# Interface substitutions in a minibinder against a Lacticaseibacillus helix-turn-helix protein

The starting design is an 86-residue minibinder that rests helices 2 and 5, with nearby loops, against a helix-turn-helix domain-containing protein from Lacticaseibacillus. All structures and binding effects described here are computed, not measured.

Target sequence, possibly one domain of the protein: MAKTIANRDMVIALRRKRGEENTSMNELAKQTGVSVWTLRAILQSTGEKPTRPSTIAKLNKWLYQRV

Starting binder sequence: SEVERLIREMMEELAKLPDEEADELEEFMRVNDVEGIKRYLREQGHGEIAEYIDKVQEAMKGDPERAMEAIMSGIATALEFPHEFQ

Residues belong to the binder unless labelled as the target's. Met29, Met68, Glu69, Met72 and Ala76 surround target Trp37, to which Asn32 hydrogen-bonds. Asp23 and Glu80 form salt bridges with target Arg52, Glu26 hydrogen-bonds to target Ser35 and Thr38, and Phe81 lies against a patch around target Ile42. Each variant is made from and compared with the baseline, the best design up to that point.

## Helix 2 beside target Arg52

With tryptophan in place of Asp19 and tyrosine in place of Glu84, the design is predicted to bind better. On helix 2, Asp19 only grazes target Arg52 and Pro53, whereas tryptophan rests against them. In the C-terminal loop, position 84 trades contact with target Lys49 for packing and hydrogen bonding with target Glu48. Glu26 also gains a salt bridge to target Arg52. The aromatic rings plausibly bury more surface, although their contributions cannot be separated. Both substitutions enter the baseline.

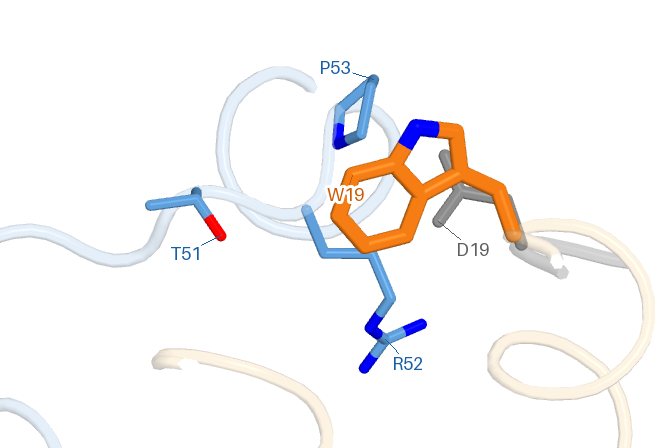
Tryptophan in place of Asp19 beside target Thr51, Arg52 and Pro53, with the old side chain gray, the new one orange and target residues blue. Each close-up shows one of several predicted models, with close polar atoms joined by dashes; the text counts only contacts that most of the models share.

A variant with glycine in place of Ala22 and isoleucine in place of Glu26 scores about level with the baseline, which is retained. Position 22 remains marginal to the interface. Ile26 still touches target Arg52 but gives up the salt bridge, along with the hydrogen bonds to target Ser35 and Thr38. New hydrogen bonds from the backbones of Trp19 and Leu79 to target Arg52 may compensate.

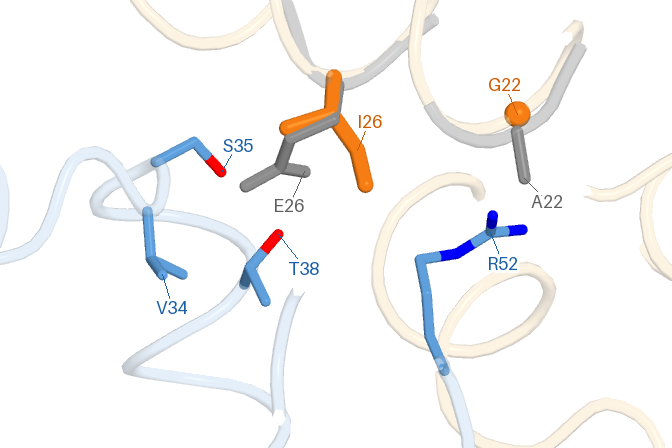
Isoleucine in place of Glu26 and glycine in place of Ala22, with target Ser35, Thr38 and Arg52.

Serine in place of Glu26, together with tyrosine in place of Pro82, is expected to reduce affinity sharply. The model cannot place this variant reliably, so its contacts are unknown. Because the preceding variant tolerates losing Glu26, the cause may be serine's small size or the loss of a loop-stiffening proline near target Thr51.

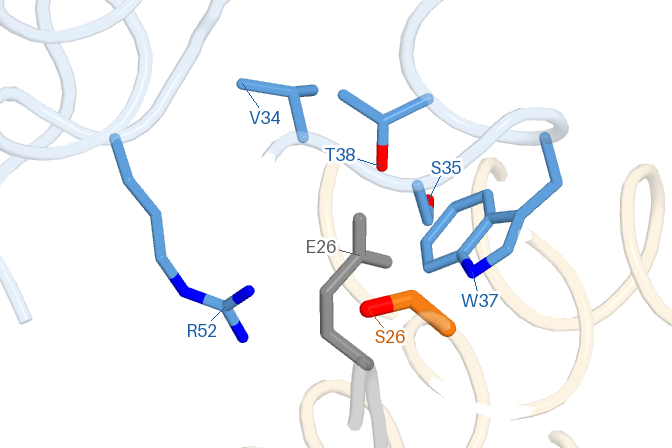
Serine in place of Glu26, with target Ser35, Trp37, Thr38 and Arg52.

## Around the target loop from Glu48 to Arg52

Combining isoleucine in place of Trp19 with methionine in place of Glu80 gives a variant that scores far below the baseline. Ile19 keeps little of tryptophan's packing. On helix 5, Met80 preserves the main-chain hydrogen bond to target Thr51 and still fills space near target Thr38 and Pro50, but it lacks glutamate's salt bridge to target Arg52 and hydrogen bond to target Thr55. Either substitution could be responsible.

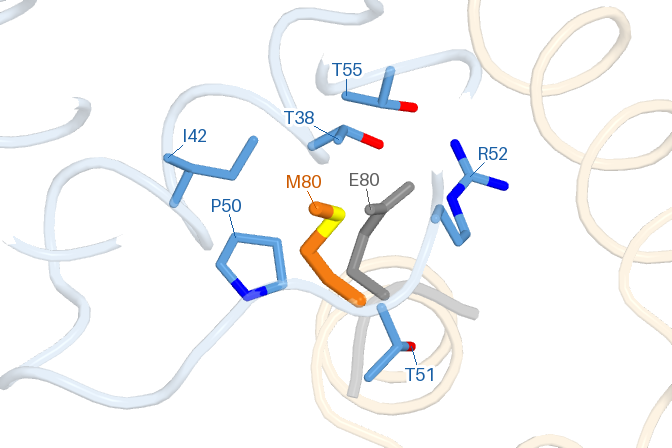
Methionine in place of Glu80, with target Thr38, Pro50, Arg52 and Thr55.

With valine in place of Phe81 and lysine in place of His83, the design is predicted to bind much worse. In the baseline, Phe81 covers target Ala41, Ile42, Glu48 and Pro50, while His83 hydrogen-bonds to target Glu48. Neither replacement holds a persistent contact, which suggests that this part of the binder's loop disengages.

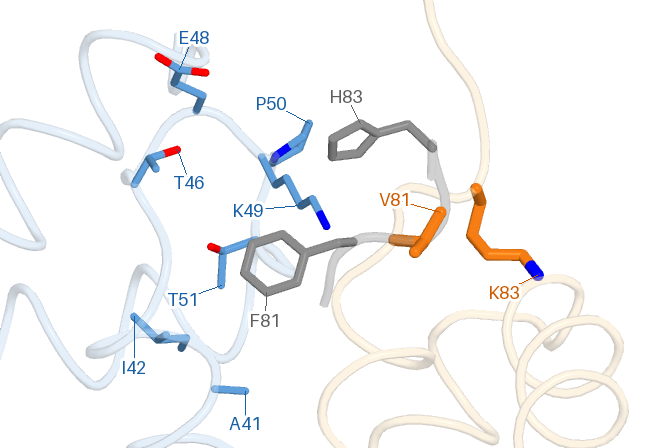
Valine in place of Phe81 and lysine in place of His83, with target Ala41, Ile42, Glu48 and Pro50.

Glutamate in place of Ala22 is expected to leave affinity essentially unchanged. The longer side chain reaches target Arg52 and lies against it, but forms no salt bridge despite the complementary charge. This extra contact appears to add little, and the substitution is not kept.

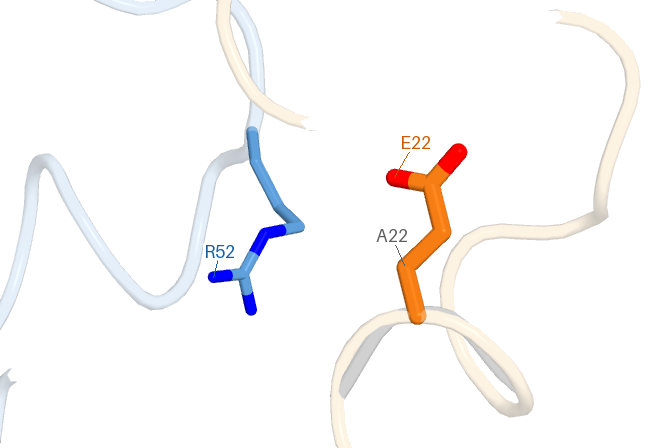
Glutamate in place of Ala22, with target Arg52.

Glutamine in place of Glu80, paired with leucine in place of Phe81, scores far below the baseline. Gln80 resembles glutamate in shape but is uncharged, and it retains only contact with target Thr38. Leu81 leaves the patch around target Ile42 for target Lys49. Charge, aromatic bulk or both may be needed to seat this segment.

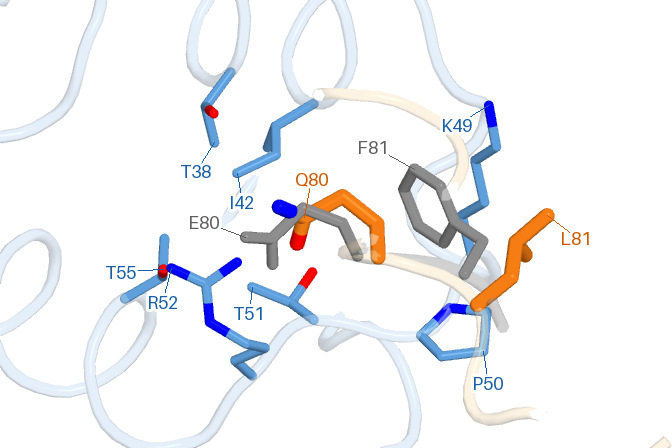
Glutamine in place of Glu80 and leucine in place of Phe81, with target Thr38, Ile42, Lys49 and Arg52.

Proline in place of Phe81 is expected to reduce affinity greatly. The broad packing of the phenyl ring shrinks to a glancing contact with target Pro50. This substitution isolates position 81. Proline may also distort the backbone, but a need for a large ring would fit the valine and leucine variants as well.

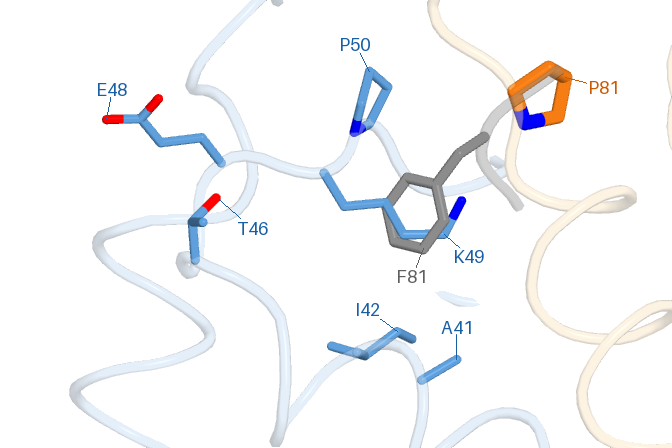
Proline in place of Phe81, with target Ala41, Ile42, Glu48 and Pro50.

## Helix 5 along the target surface

Isoleucine in place of Thr77 is expected to enhance affinity and is carried forward. Both side chains merely brush target Ala41, so the contacts do not explain the gain. Isoleucine's greater hydrophobicity or helix propensity might contribute.

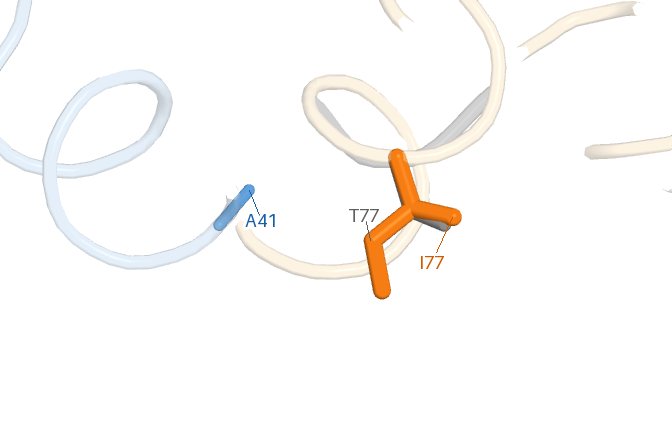
Isoleucine in place of Thr77, with target Ala41.

A variant with isoleucine in place of Asn32 and tyrosine in place of Glu80 is predicted to bind much worse, and has no dependable modelled orientation. Isoleucine's side chain cannot supply the hydrogen bond from loop residue Asn32 to target Trp37, and tyrosine cannot replace the salt bridge to target Arg52. Either loss may matter.

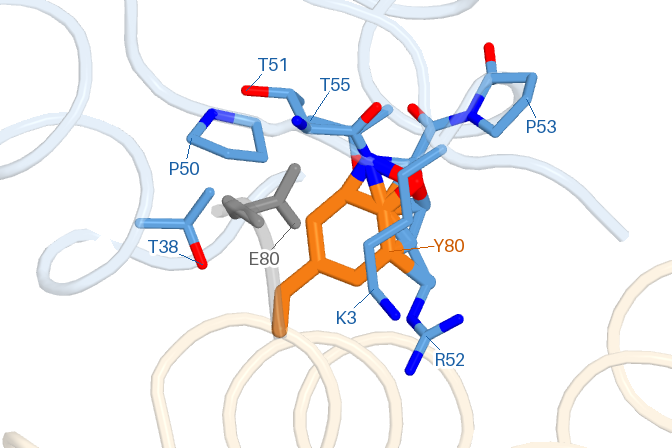
Tyrosine in place of Glu80, with target Thr38, Pro50, Arg52 and Thr55.

With arginine in place of Glu80 and phenylalanine in place of Tyr84, the design scores far below the baseline. Its placement is again uncertain. Arginine would bring a positive charge near target Arg52, and phenylalanine lacks a hydroxyl for bonding to target Glu48. Every variant lacking Glu80 fares poorly, which implicates this acid, although each carries another substitution.

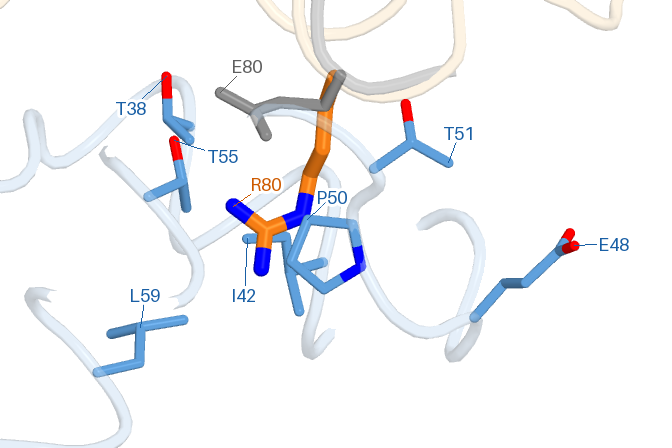
Arginine in place of Glu80, with the variant laid onto the baseline's pose near target Thr38, Ile42, Pro50 and Thr55.

## The target surface from Gly33 to Ala41

Asparagine in place of Glu26 and lysine in place of Pro82 are together expected to reduce affinity steeply. The shorter, neutral Asn26 loses the polar bonds to target Ser35, Thr38 and Arg52, and Lys82 finds no lasting partner. The hydrogen bond from Asp23 to target Ser54 also disappears, as does a baseline salt bridge from Glu27 to target Lys58. As with serine at position 26, the accompanying loss of Pro82 leaves the cause unresolved.

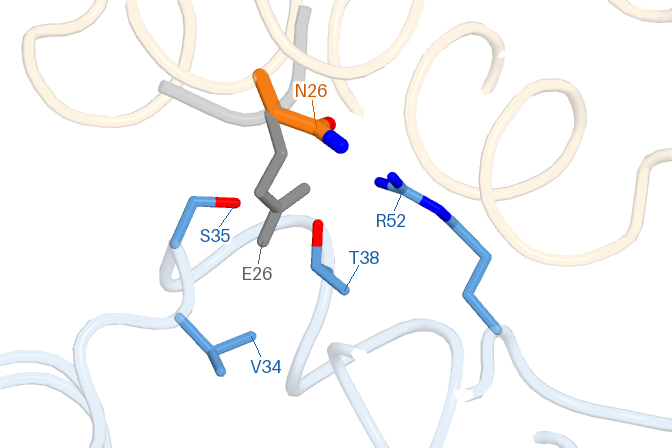
Asparagine in place of Glu26, with target Ser35, Thr38 and Arg52.

Alanine in place of Arg30 scores below the baseline. Arginine extends from helix 2 across target Gly33 and Ser35, hydrogen-bonding to the glycine backbone, whereas alanine only skims target Ser35. The long side chain probably helps secure this edge.

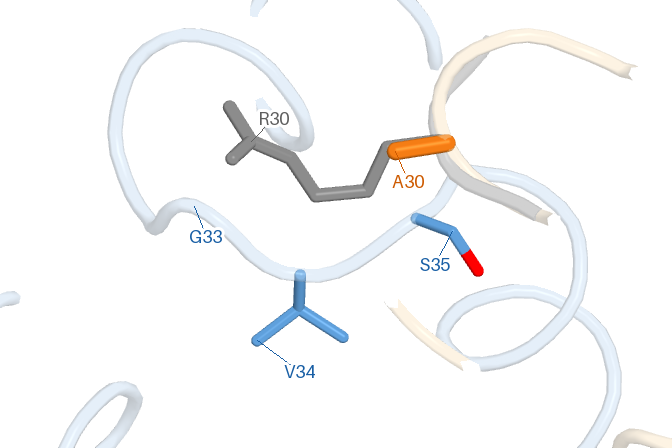
Alanine in place of Arg30, with target Gly33, Val34 and Ser35.

With lysine in place of Met72 on helix 5, the design is predicted to bind much worse. Lysine still contacts target Trp37, but Met68 and Asn32 lose their hold on that ring. New bonds from Glu69 to target Trp37 and Arg40 do not make up the difference. A charged amine is probably costly in this largely nonpolar cluster.

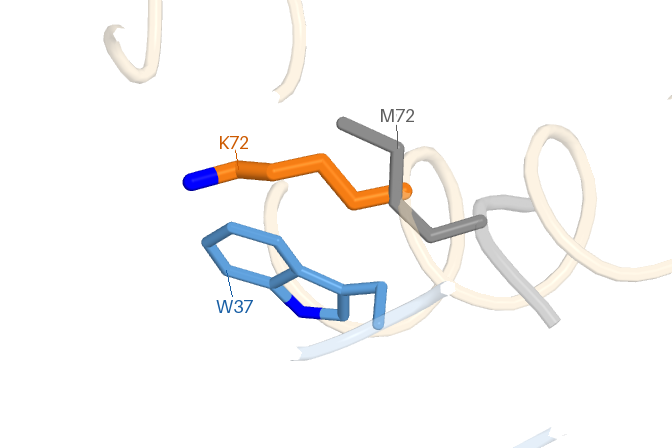
Lysine in place of Met72, with target Trp37.

Methionine in place of Ile77 scores on a par with the baseline, so isoleucine stays. Methionine settles against target Ala41, which isoleucine hardly reaches. Hydrophobic character may therefore matter more here than direct contact.

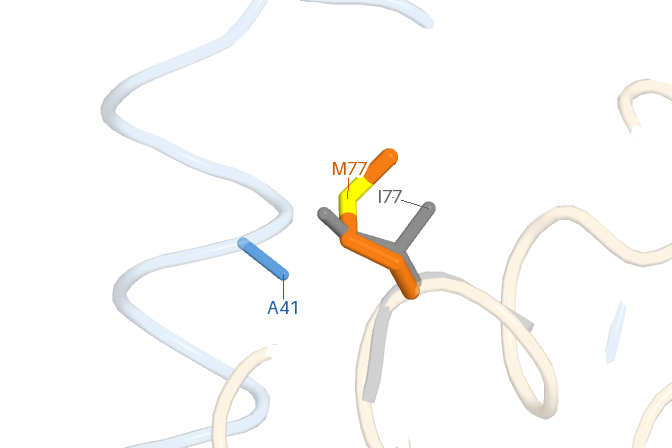
Methionine in place of Ile77, with target Ala41.

A variant with tyrosine in place of Arg30 and leucine in place of Ala76 is far less likely to bind, by the model. No reliable complex emerges. Tyrosine may fit poorly where arginine meets target Gly33, or leucine may crowd target Trp37 where alanine already touches it.

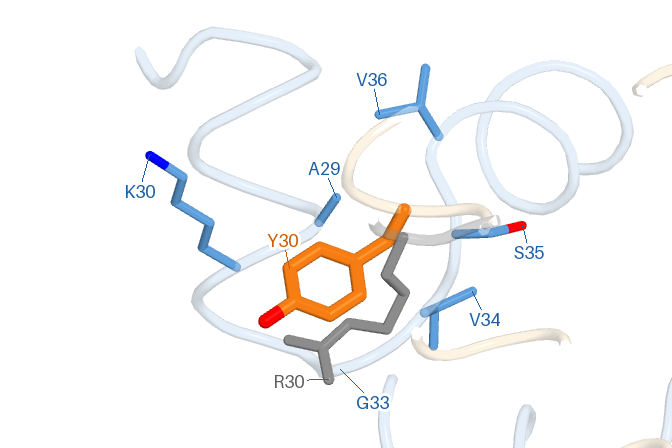
Tyrosine in place of Arg30, with target Gly33, Val34 and Ser35.

## Helix 1 and the polar face of helix 2

Proline in place of Leu6, combined with glutamine in place of Glu27, scores above the baseline, and both are kept. Position 6, on helix 1, has no sustained target contact before or after. Gln27 gives up the salt bridge to target Lys58, and His83 loses its hydrogen bond to target Glu48. These contacts do not account for the gain. Proline usually disrupts helices, and neither substitution can be credited alone.

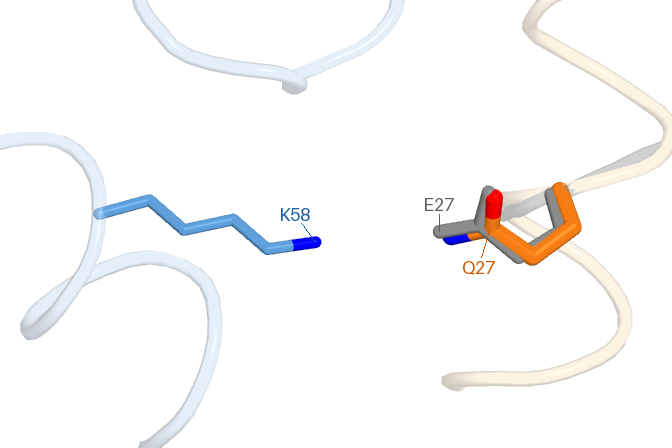
Glutamine in place of Glu27, with target Lys58.

Leucine in place of Asp23, with lysine in place of Arg30, is expected to reduce affinity greatly. The model finds no trustworthy arrangement. Leucine cannot reproduce aspartate's salt bridge to target Arg52 or hydrogen bond to target Ser54. That is a plausible cause, although lysine may also pack differently against target Gly33 and Ser35.

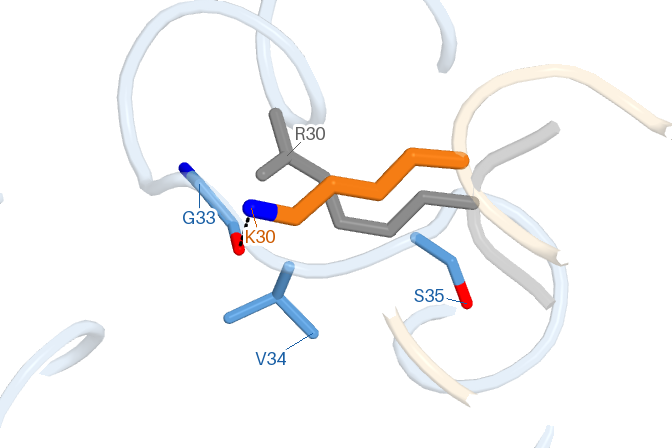
Lysine in place of Arg30, with target Gly33, Val34 and Ser35.

## The whole interface

The best design carries Pro6, Trp19, Gln27, Ile77 and Tyr84. It is predicted to bind far better than the starting design, and its interface is modelled with confidence.

Final binder sequence: SEVERPIREMMEELAKLPWEEADELEQFMRVNDVEGIKRYLREQGHGEIAEYIDKVQEAMKGDPERAMEAIMSGIAIALEFPHYFQ

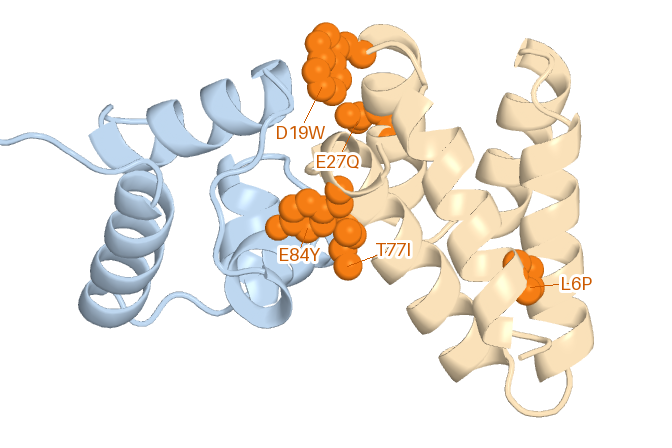
The final complex, with the target pale blue, the binder pale orange and side chains that differ from the start as orange spheres.

The predictions favor a largely nonpolar cradle for target Trp37, with Met29, Met68, Met72 and a small Ala76, bordered by Asn32 and Glu69. They also favor the acids Asp23 and Glu80 beside target Arg52, an aromatic ring at position 81 against target Ile42 and Pro50, and arginine at position 30 near target Gly33. Single substitutions support Arg30, Met72, Phe81 and a hydrophobic residue at position 77. Support for Asp23, Glu80, Trp19 and Tyr84 comes from paired changes, and Glu26, though well connected, is replaceable in at least one context.

By the same predictions, a binder should avoid positive charge at position 72 and smaller, nonaromatic side chains at position 81. With less certainty, it should also avoid removing the acids at positions 23 and 80, enlarging Ala76 or replacing Pro82.